The binder covers a mostly helical surface of an IstB-like ATP binding protein from Flavobacterium, where acidic side chains lie among hydrophobic ones. It is an antibody Fv with a heavy chain (HC) and a light chain (LC). All structures and binding effects here are computed and would need confirming by experiment.

Target sequence: MQTDHPFHYKANIERINFDQTRNVNRNTILRLAECKFVEKNEKILITGSTGVGKSYLGSALDYQARIQGFKVNYFNNSKLFAKLKIDKADGSYLRELAKIERQDVIILDDFGLQALDSSNRITLLEIIEDRHNNGSIIVISQIPEHGLYDIIGEKTITDAILDRLINESQRIELHGESMRKKRGINKG

Starting design: VH: EVQLVQSGAEVKKPGESLKISCRGSGYTFTSYNIGWVRQMPGKGLEWMGIIYPRLSIIRYSPSFQGQVTISADKSINTAYLQWSSLKASDTAMYYCARNLHKFLLGFPAFAYWGQGTLVTVSS VL: DIQMTQSPSSLSASVGDRVTITCRASQSIGSALNWYQQKPGKTPKLLIYAASSLQSGVPSRFSGSGSGTDFTLTISSLQPEDFATYYCQQTDIDSPISFGQGTKVEIK

Here is the predicted structure of the unmutated complex.
């Protein structure tokens, strides 16, 4: 199982500066675009409210890593876990996890939209554990970190997941007005 | 070559404590689950619990929860199974076993087995 | 918790026979089922994982099939070294791991 960039257009790191005039320090974006986090097997957590450019930043980093020669899989979170559930049922799960293992960077978009069942909590921790000293992960979350416990659920597994994502990651929080409002009619 | 070497046979009395060991070699110890399996004389296999050593994530069978303690010492690549107070009904062969795939916490398939530790508990 | 029921509990067979052992789960486990062989006085040996995947080094006369609740281990042509006890094991992530009771395969 492998999904390329899922968005309707290809993002470019140079265009981030034109599409996001608030919230995002240019030097921070340029440092991320160097993709040193990939070489160091680091984790990135991107948070912020809906429409503030999180997915665009994720797409831009996806593209930047690919042009630098890194293997990248970009996943919608709910679609990934739905696919892996089918793979468990048909016996292909281990093979599909091995494909994920071989990637230099995994990007999980729309994290926190759905509560995880016990199977998906274990699967998420397995993917995160695979990244330890072996690759990088970017998690794009609509939910603030303190709310993630309720979404993941089971405390022991949740603690392991969040310790890895929060304490071992570079955190980027996007603030500001929705990108959708900037493109549409804005009365405020 | 992957090897799991268990501690030797034990003869104990009811009420005594016991800690048996399983030393892994030939692989990265912390990357694989180690399960413990009991086999009473003449009986089938019973899963007791499993540990993922890198994060100390331990799951117990409900039948063994509170009855044994599973642990590991990563510095010497060793997993442990421990009783605080043995009963005669604890007489059995105890196996440790390593999961087939690294980093796989779910769906364990025990591909590598220790030689077993016979524990005899008698008055 | 998921209960695993193997059938039969024992069987007698001759070299060359086709042997079929079944395992039934009390609720669906997808493909989360393994098969093991254990000879007297020996450690268990993994034969099949994920319902149908043949473990390295296991002869091709062994095969596994099934999904959901009903699973089958088949030995297409029984050999002298195949007389043993066979265990299924469910490993569904939502439940504690459990083994079936075992099926003893004996010389007729």
């Amino acid at each position: 199982m492998q999904t390329d960039h899922p968005f309707h257009y290809k993002a470019n790191i140079e265009r981030i500066n034109f599409d996001q005039t608030r919230n995002v320090n240019r030097n921070t974006i340029l440092r991320l675009a160097e993709c040193k986090f990939v070489e160091k097997n680091e984790k990135i957590l991107i948070t912020g409210s809906t429409g503030v450019g999180k997915s665009y930043l994720g797409s831009a980093l996806d593209y930047q890593a690919r042009i630098q020669g890194f293997k990248v899989n970009y996943f919608n979170n709910s679609k990934l876990f739905a696919k892996l559930k089918i793979d468990k049922a048909d016996g292909s799960y281990l093979r599909e996890l091995a494909k994920i293992e071989r990637q230099d960077v995994i990007i999980l978009d729309d994290f926190g939209l759905q509560a995880l069942d016990s199977s998906n909590r274990i699967t998420l921790l397995e993917i995160i554990e695979d990244r330890h000293n072996n690759g990088s992960i970017i998690v794009i979350s609509q939910i603030p970190e303190h709310g993630l416990y309720d979404i993941i659920g089971e405390k022991t597994i949740t603690d392991a997941i969040l310790d890895r994502l929060i304490n071992e990651s570079q955190r980027i929080e996007l603030h500001g007005e929705s990108m959708r409002k900037k493109r549409g009619i804005n009365k405020g | 070559e992957v090897q799991l070497v268990q501690s030797g046979a034990e003869v104990k009395k009811p009420g005594e404590s016991l800690k048996i060991s399983c030393r892994g070699s030939g692989y990265t110890f912390t990357s694989y689950n180690i399960g413990w399996v009991r086999q009473m004389p003449g009986k089938g296999l019973e899963w007791m619990g499993i540990i993922y050593p890198r994060l100390s994530i331990i799951r117990y069978s409900p039948s063994f929860q509170g009855q044994v303690t599973i642990s590991a010492d990563k510095s010497i690549n060793t997993a442990y199974l421990q009783w605080s107070s043995l009963k005669a009904s604890d007489t059995a062969m105890y196996y440790c076993a390593r999961n087939l795939h690294k980093f796989l916490l779910g769906f364990p398939a025990f591909a590598y087995w220790g030689q077993g530790t016979l524990v005899t508990v008698s008055s | 918790d998921i209960q695993m029921t193997q059938s039969p509990s024992s069987l007698s067979a001759s070299v060359g026979d086709r042997v079929t052992i079944t395992c039934r789960a009390s609720q669906s486990i997808g493909s989360a089922l393994n098969w093991y062989q254990q000879k007297p006085g020996k450690t268990p040996k993994l034969l099949i994982y994920a319902a149908s995947s043949l473990q390295s080094g296991v002869p091709s006369r062994f095969s596994g099939s099934g999904s959901g609740t009903d699973f089958t281990l088949t030995i297409s042509s029984l050999q002298p070294e195949d007389f043993a006890t066979y265990y299924c094991q469910q490993t569904d992530i939502d439940s504690p791991i459990s083994f079936g009771q075992g099926t003893k395969v004996e010389i007729k």

Numbering is sequential along each chain. Binder residues are marked HC or LC, and unmarked residues belong to the target.

Q: HC L55, in CDR-H2, rests against E129. What's the likely effect of HC L55Y?

A: Likely a loss in binding, so the starting design stays. The variant cannot be placed reliably, leaving its contacts unknown. A rigid aromatic ring may fit here less easily than leucine.

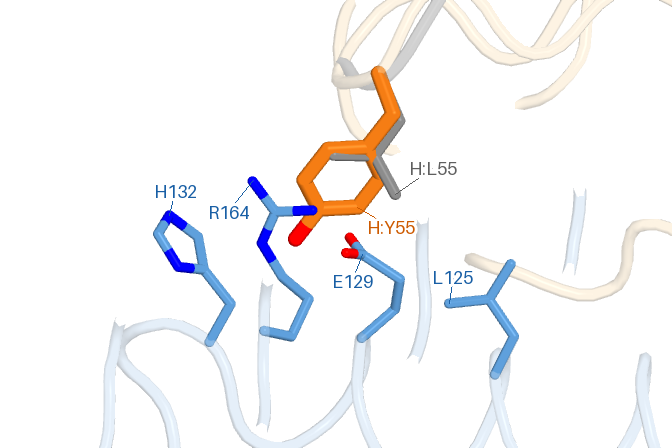
HC L55Y, laid onto the earlier design's pose near L125, E129, H132 and R164, with the old side chain gray, the new one orange and target residues blue. Throughout, dashed lines are the polar contacts of just the one model drawn; only those that persist from model to model count as bonds in the text.

Q: HC I57, also in CDR-H2, makes a hydrophobic contact with I157. Is a gain, loss or no change predicted from HC I57W?

A: A predicted loss, and the substitution is dropped. No dependable pose emerges, but tryptophan may be too bulky for this spot.

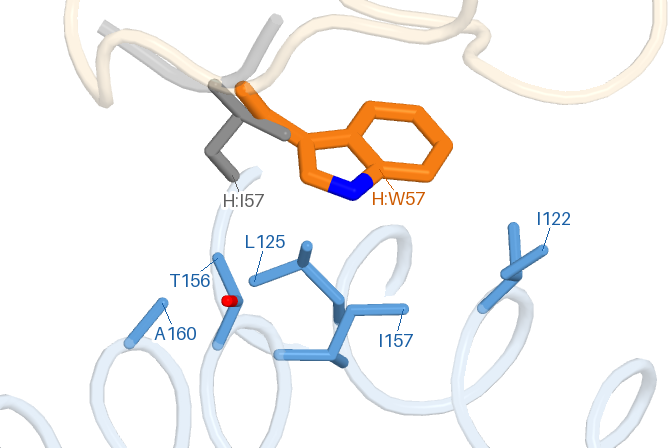
HC I57W with L125, T156, I157 and A160.

Q: HC Y52, in CDR-H2, lies against E129 and hydrogen-bonds to it. LC S31, in CDR-L1, hydrogen-bonds to the backbone of A89. Does HC Y52K/LC S31R reduce predicted binding?

A: Yes, it does, and neither substitution is kept. Added positive charge might seem to suit an acidic surface, but the pose is uncertain and this round cannot separate the two effects.

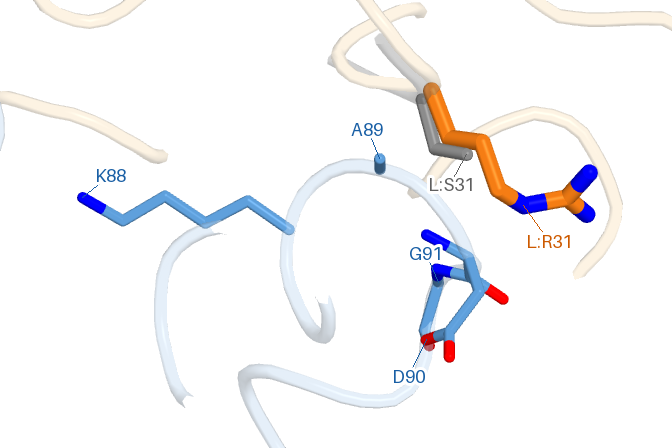
LC S31R, laid onto the earlier design's pose near K88, A89, D90 and G91.

Q: HC R54, in CDR-H2, forms a salt bridge with E129 and touches and hydrogen-bonds to H132, though it lies near the like charge of R164. Does HC R54M make this a weaker binder in the model?

A: Yes, weaker, so the arginine stays. The new contacts are unresolved. Methionine cannot form a salt bridge, which probably costs more than relieving the repulsion saves.

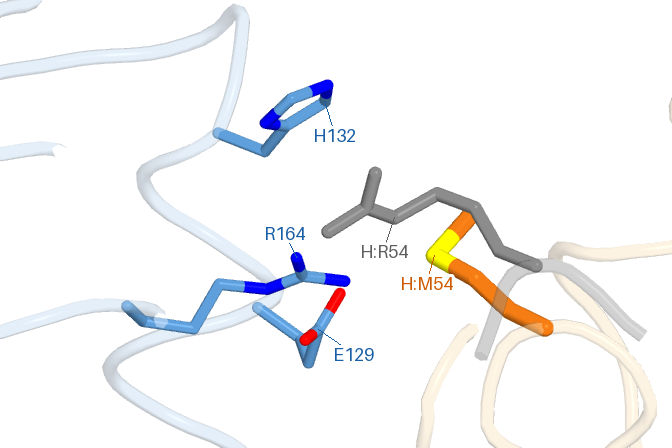
HC R54M with E129, H132 and R164.

Q: In CDR-H3, HC F103 touches D130 and HC L104 touches L94. What's the likely effect of HC F103W/L104P?

A: Likely a loss in binding, with no trustworthy pose, and the pair is discarded. Tryptophan adds bulk and proline restricts the backbone, so either could disturb the loop.

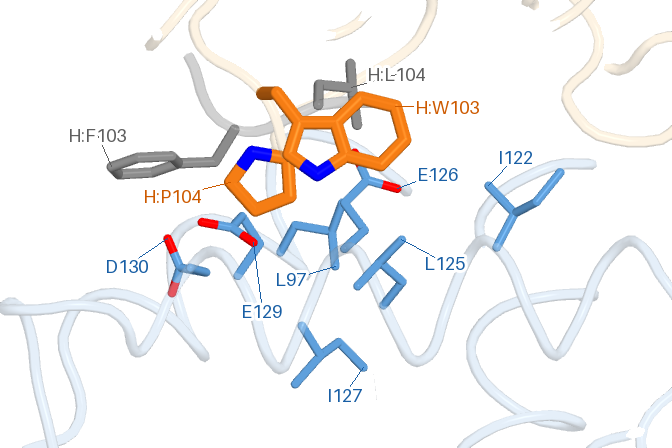
HC F103W/L104P with L97, L125, E126, E129 and D130.

Q: HC R54 pairs with E129 and contacts H132, while HC F107, in CDR-H3, sits against K88 and Y93. Is a gain, loss or no change expected from HC R54K/F107A?

A: A large predicted loss, so the starting design stands. The binder's position is uncertain. Lysine keeps the charge but offers fewer hydrogen bonds, and alanine removes a whole ring, so both may contribute.

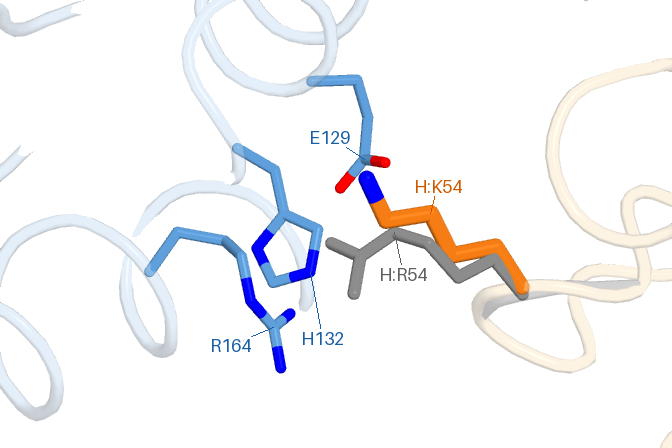
HC R54K, laid onto the earlier design's pose near E129, H132 and R164.

Q: HC L55 touches E129, and HC F107 touches K88 and Y93. Does HC L55F/F107Y reduce modelled binding?

A: Yes, it reduces it, and both are set aside. There is no reliable pose to inspect. The result agrees with HC 55 disfavoring rings, though the added hydroxyl at HC 107 could also be responsible.

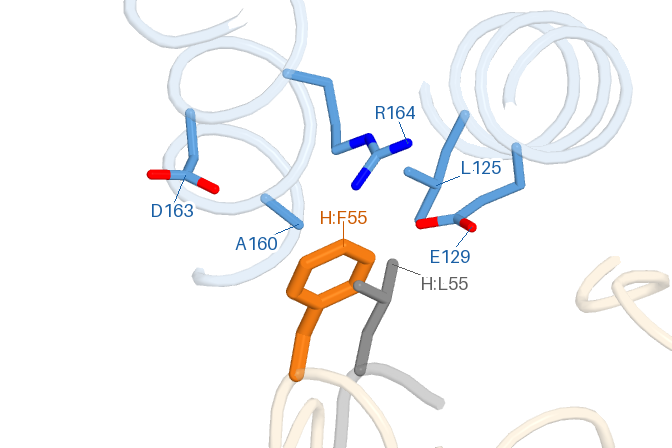
HC L55F with L125, E129, A160 and R164.

Q: HC G106, in CDR-H3, hydrogen-bonds to E126 through its backbone. Does HC G106N make this a weaker binder in the model?

A: No, a stronger one, and it becomes the best design so far. Asparagine keeps the backbone bond, while its side chain lies against Y93 and E126 and hydrogen-bonds to both. HC L105 also gains contact with I122.

Elsewhere, HC H101 leaves L94, and the hydrogen bonds from LC S31 to A89 and LC D94 to S118 disappear. The new amide, which can both donate and accept hydrogen bonds, apparently more than compensates.

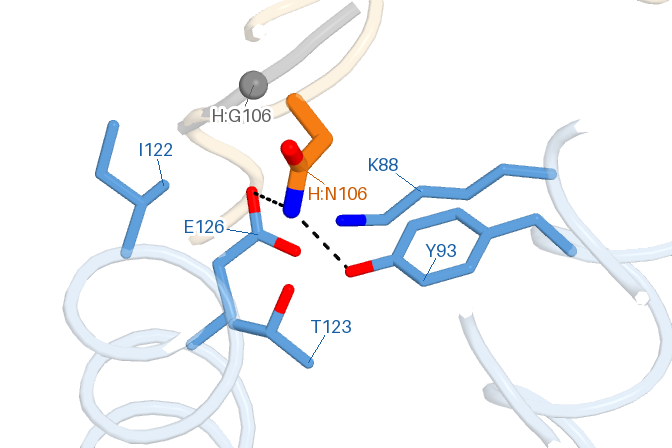
HC G106N with K88, Y93, T123 and E126.

Q: In this design, HC I57 touches I157 and A160, and HC L104 touches L94 and E126. What's the likely effect of HC I57L/L104R?

A: Likely a large gain in binding, and both substitutions join HC N106 in the best design so far. HC L57 rests on T156 and I157. HC R104 retains the leucine's contacts, reaches L97 and forms a salt bridge with D130. LC S31 also regains its bond to A89.

Arginine plausibly suits this mixed patch because its hydrocarbon stem can lie along the leucines while its charged tip meets the acid. Since the substitutions came together, neither can take sole credit.

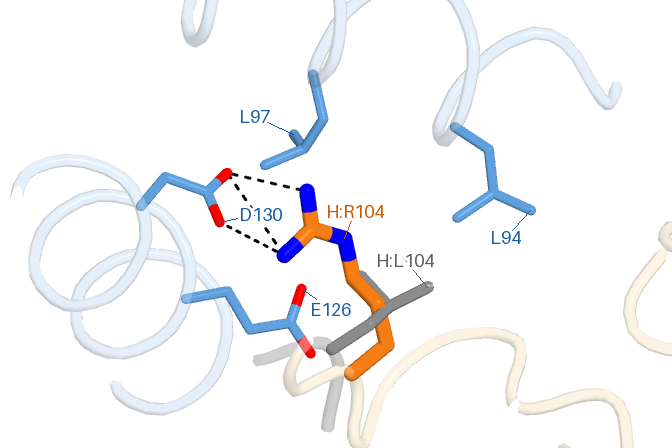
HC L104R with L94, L97, E126 and D130.

Q: HC R104 now touches L94, L97 and E126 and pairs with D130. Is a gain, loss or no change predicted from HC R104Y?

A: A large predicted loss, so arginine is retained. The variant has no dependable pose. Tyrosine offers hydrophobic surface but no charge, which suggests that the pairing with D130 matters.

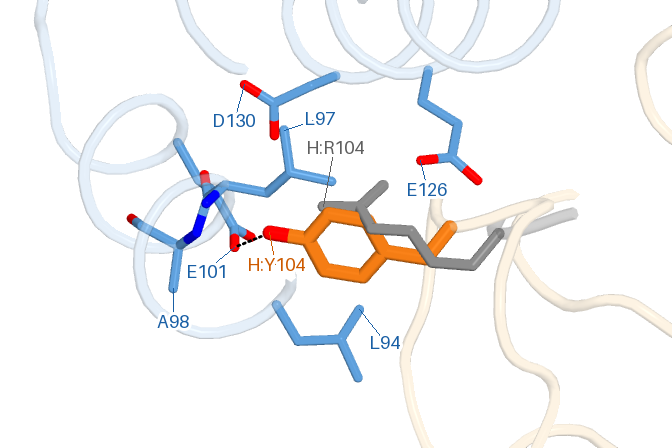
HC R104Y with L94, L97, E126 and D130.

Q: In the best design so far, HC F103 nestles against L125, E126 and E129. Does HC F103Y reduce predicted binding?

A: Yes, sharply, and phenylalanine stays. The tyrosine touches D130 instead of those residues. HC R104 gains a salt bridge with E101 but leaves L94, HC L105 picks up L125, and LC S31 loses its bond to A89. The hydroxyl may be hard to accommodate in the ring's former seat, shifting the loop.

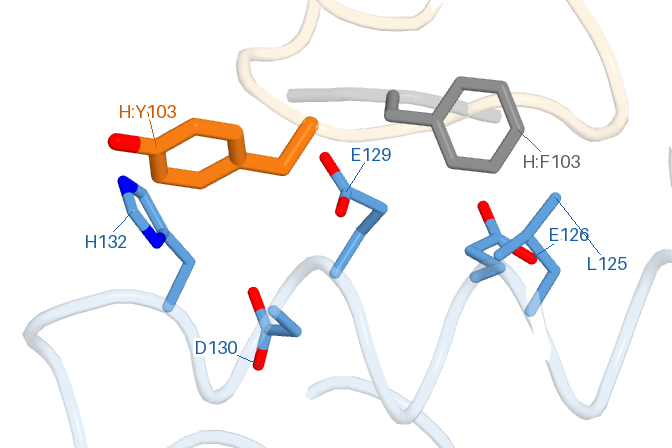
HC F103Y with L125, E126, E129 and D130.

Q: HC L57 rests on T156 and I157, while LC A50, in CDR-L2, only grazes G91. Does HC L57T/LC A50L make this a weaker binder in the model?

A: Yes, much weaker, and neither is kept. The shorter, more polar threonine holds no lasting contact. LC L50 reaches L94, but the framework residue LC Y49 loses it. The pair seems to give up one hydrophobic contact while merely exchanging another.

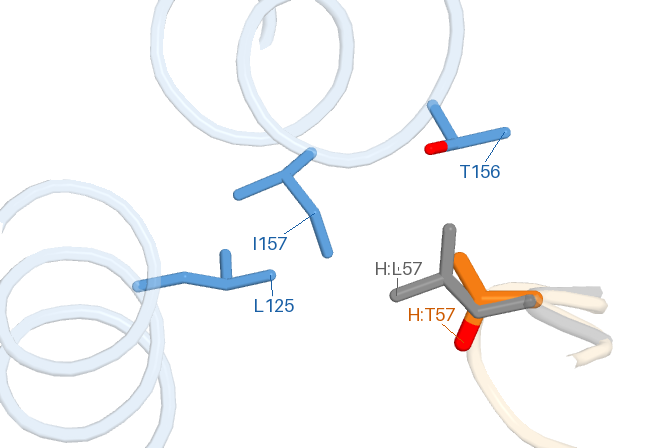
HC L57T with L125, T156 and I157.

Q: HC N106 now hydrogen-bonds to K88, Y93, T123 and E126, while LC G30, in CDR-L1, just brushes A89. What's the likely effect of HC N106S/LC G30L?

A: Likely a large loss in binding, so the pair is dropped. Serine still touches Y93 and bonds to E126, but the hydrogen bonds to K88, Y93 and T123 are gone. LC L30 settles against K88 and A89. Serine is probably too short to span the network, although the leucine may carry a cost of its own.

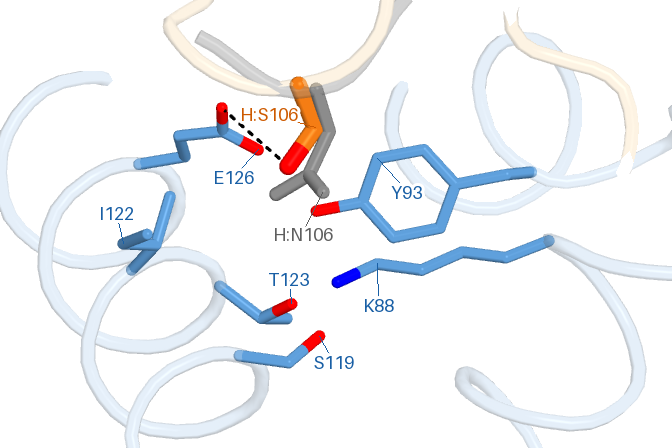
HC N106S with K88, Y93, T123 and E126.

Q: HC R54 pairs with E129 and touches H132 near R164, and LC S31 bonds to the backbone of A89. Is a gain, loss or no change expected from HC R54G/LC S31F?

A: A predicted loss, and the best design so far is unchanged. The backbone of HC G54 hydrogen-bonds to R164, HC L55 gains A160 and R164, and LC F31 spreads over A89, D90 and G91. These contacts apparently fail to repay the lost salt bridge and the lost hydrogen bonds from LC 31 to A89 and HC N106 to T123.

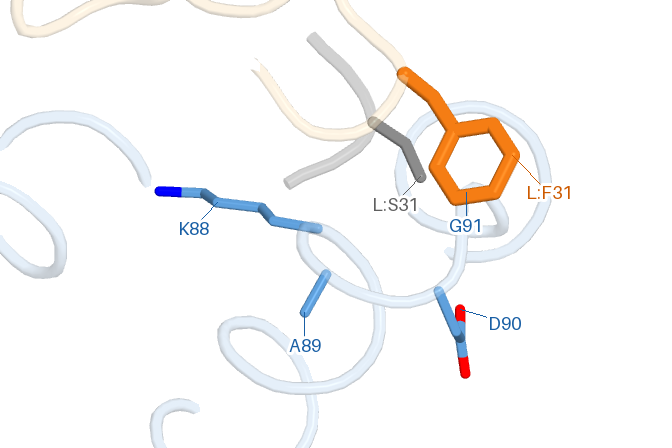
LC S31F with K88, A89, D90 and G91.

Q: HC N106 links K88, Y93, T123 and E126 by hydrogen bonds. Does HC N106L reduce modelled binding?

A: Yes, it reduces it, so asparagine remains. The similarly sized leucine touches Y93, I122 and E126 but keeps only the backbone hydrogen bond. HC F103 slips from L125 and E126 toward D130, and HC R104 trades D130 for E101. Filling the space seems insufficient without the amide's polar bonds.

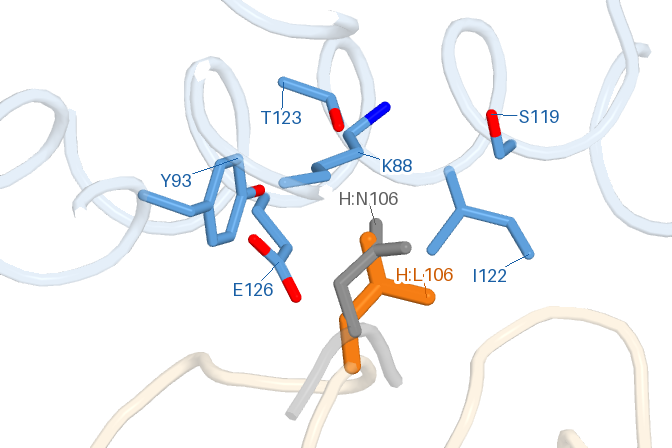
HC N106L with K88, Y93, I122, T123 and E126.

Q: HC N106 holds that same network, and LC S31 bonds to the backbone of A89. Does HC N106G/LC S31G make this a weaker binder in the model?

A: Yes, weaker, and both are discarded. HC G106 keeps only its backbone bond to E126, while LC G31 makes a backbone-to-backbone hydrogen bond with K88. The loss fits asparagine's earlier advantage over glycine, though the LC substitution may contribute.

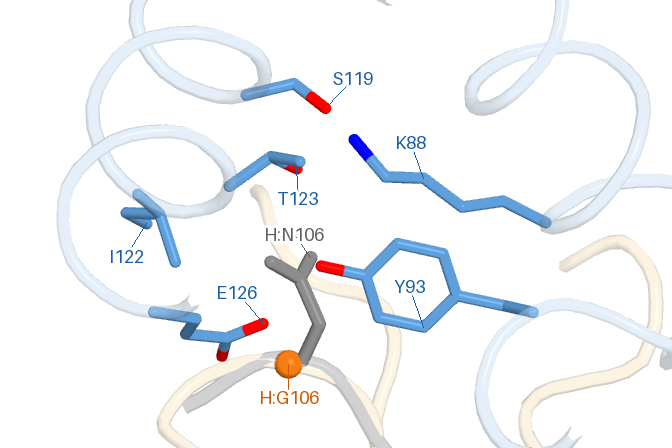
HC N106G with K88, Y93, T123 and E126.

Q: HC Y52 still lies against E129 and hydrogen-bonds to it. What's the likely effect of HC Y52K alone?

A: Likely a large loss in binding, so tyrosine is kept. No reliable pose shows where the lysine goes. A flexible charged chain probably cannot replace a ring that both supports E129 and positions a hydroxyl beside it.

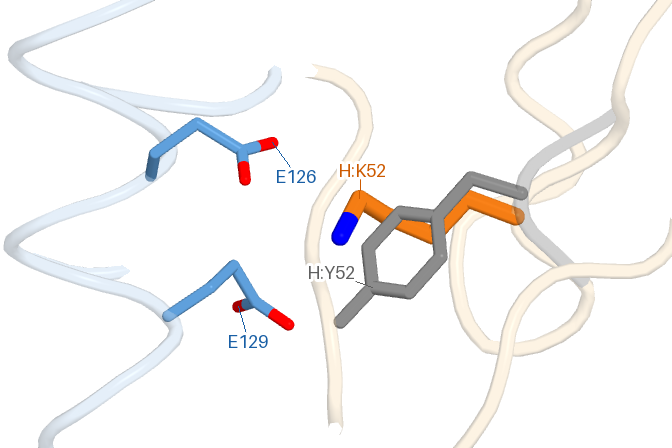
HC Y52K with E126 and E129.

The best design overall carries HC I57L/L104R/G106N and is predicted to bind far better than the starting design, with moderate confidence in its modelled interface.

Final design: VH: EVQLVQSGAEVKKPGESLKISCRGSGYTFTSYNIGWVRQMPGKGLEWMGIIYPRLSLIRYSPSFQGQVTISADKSINTAYLQWSSLKASDTAMYYCARNLHKFRLNFPAFAYWGQGTLVTVSS VL: DIQMTQSPSSLSASVGDRVTITCRASQSIGSALNWYQQKPGKTPKLLIYAASSLQSGVPSRFSGSGSGTDFTLTISSLQPEDFATYYCQQTDIDSPISFGQGTKVEIK

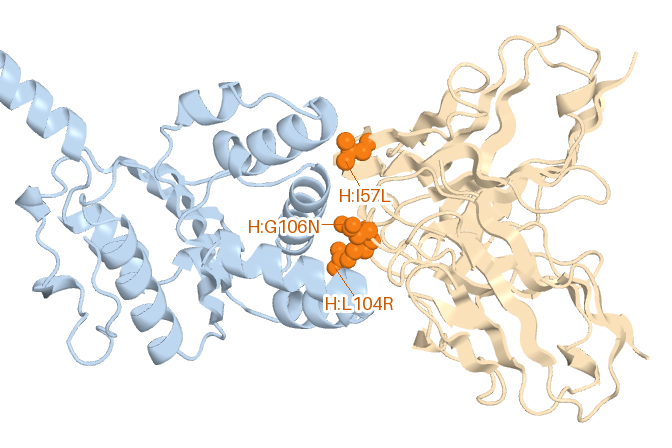
The whole final complex, with the target pale blue, the binder pale orange and side chains that differ from the start shown as orange spheres.

The predictions favor an interface carried by CDR-H3 and CDR-H2 around E126, E129 and D130. In CDR-H3, they favor phenylalanine at HC 103 against L125, arginine at HC 104 reaching past L94 and L97 to D130, and asparagine at HC 106 linking K88, Y93, T123 and E126. HC L105 and HC F107 add hydrophobic contact, though neither was varied alone.

In CDR-H2, they favor tyrosine at HC 52 and arginine at HC 54 to hold E129, with medium-sized aliphatic side chains at HC 55 and HC 57. LC S31, Y49 and I93 supply supporting contacts, and the LC substitutions, all made in pairs, show no predicted benefit.

The predictions argue against aromatic rings at HC 55 and HC 57, tyrosine at HC 103 or HC 104, lysine at HC 52, and giving up the charge at HC 54 or the amide at HC 106. Positive charge appears to help on this acidic surface only where the side chain's shape also fits.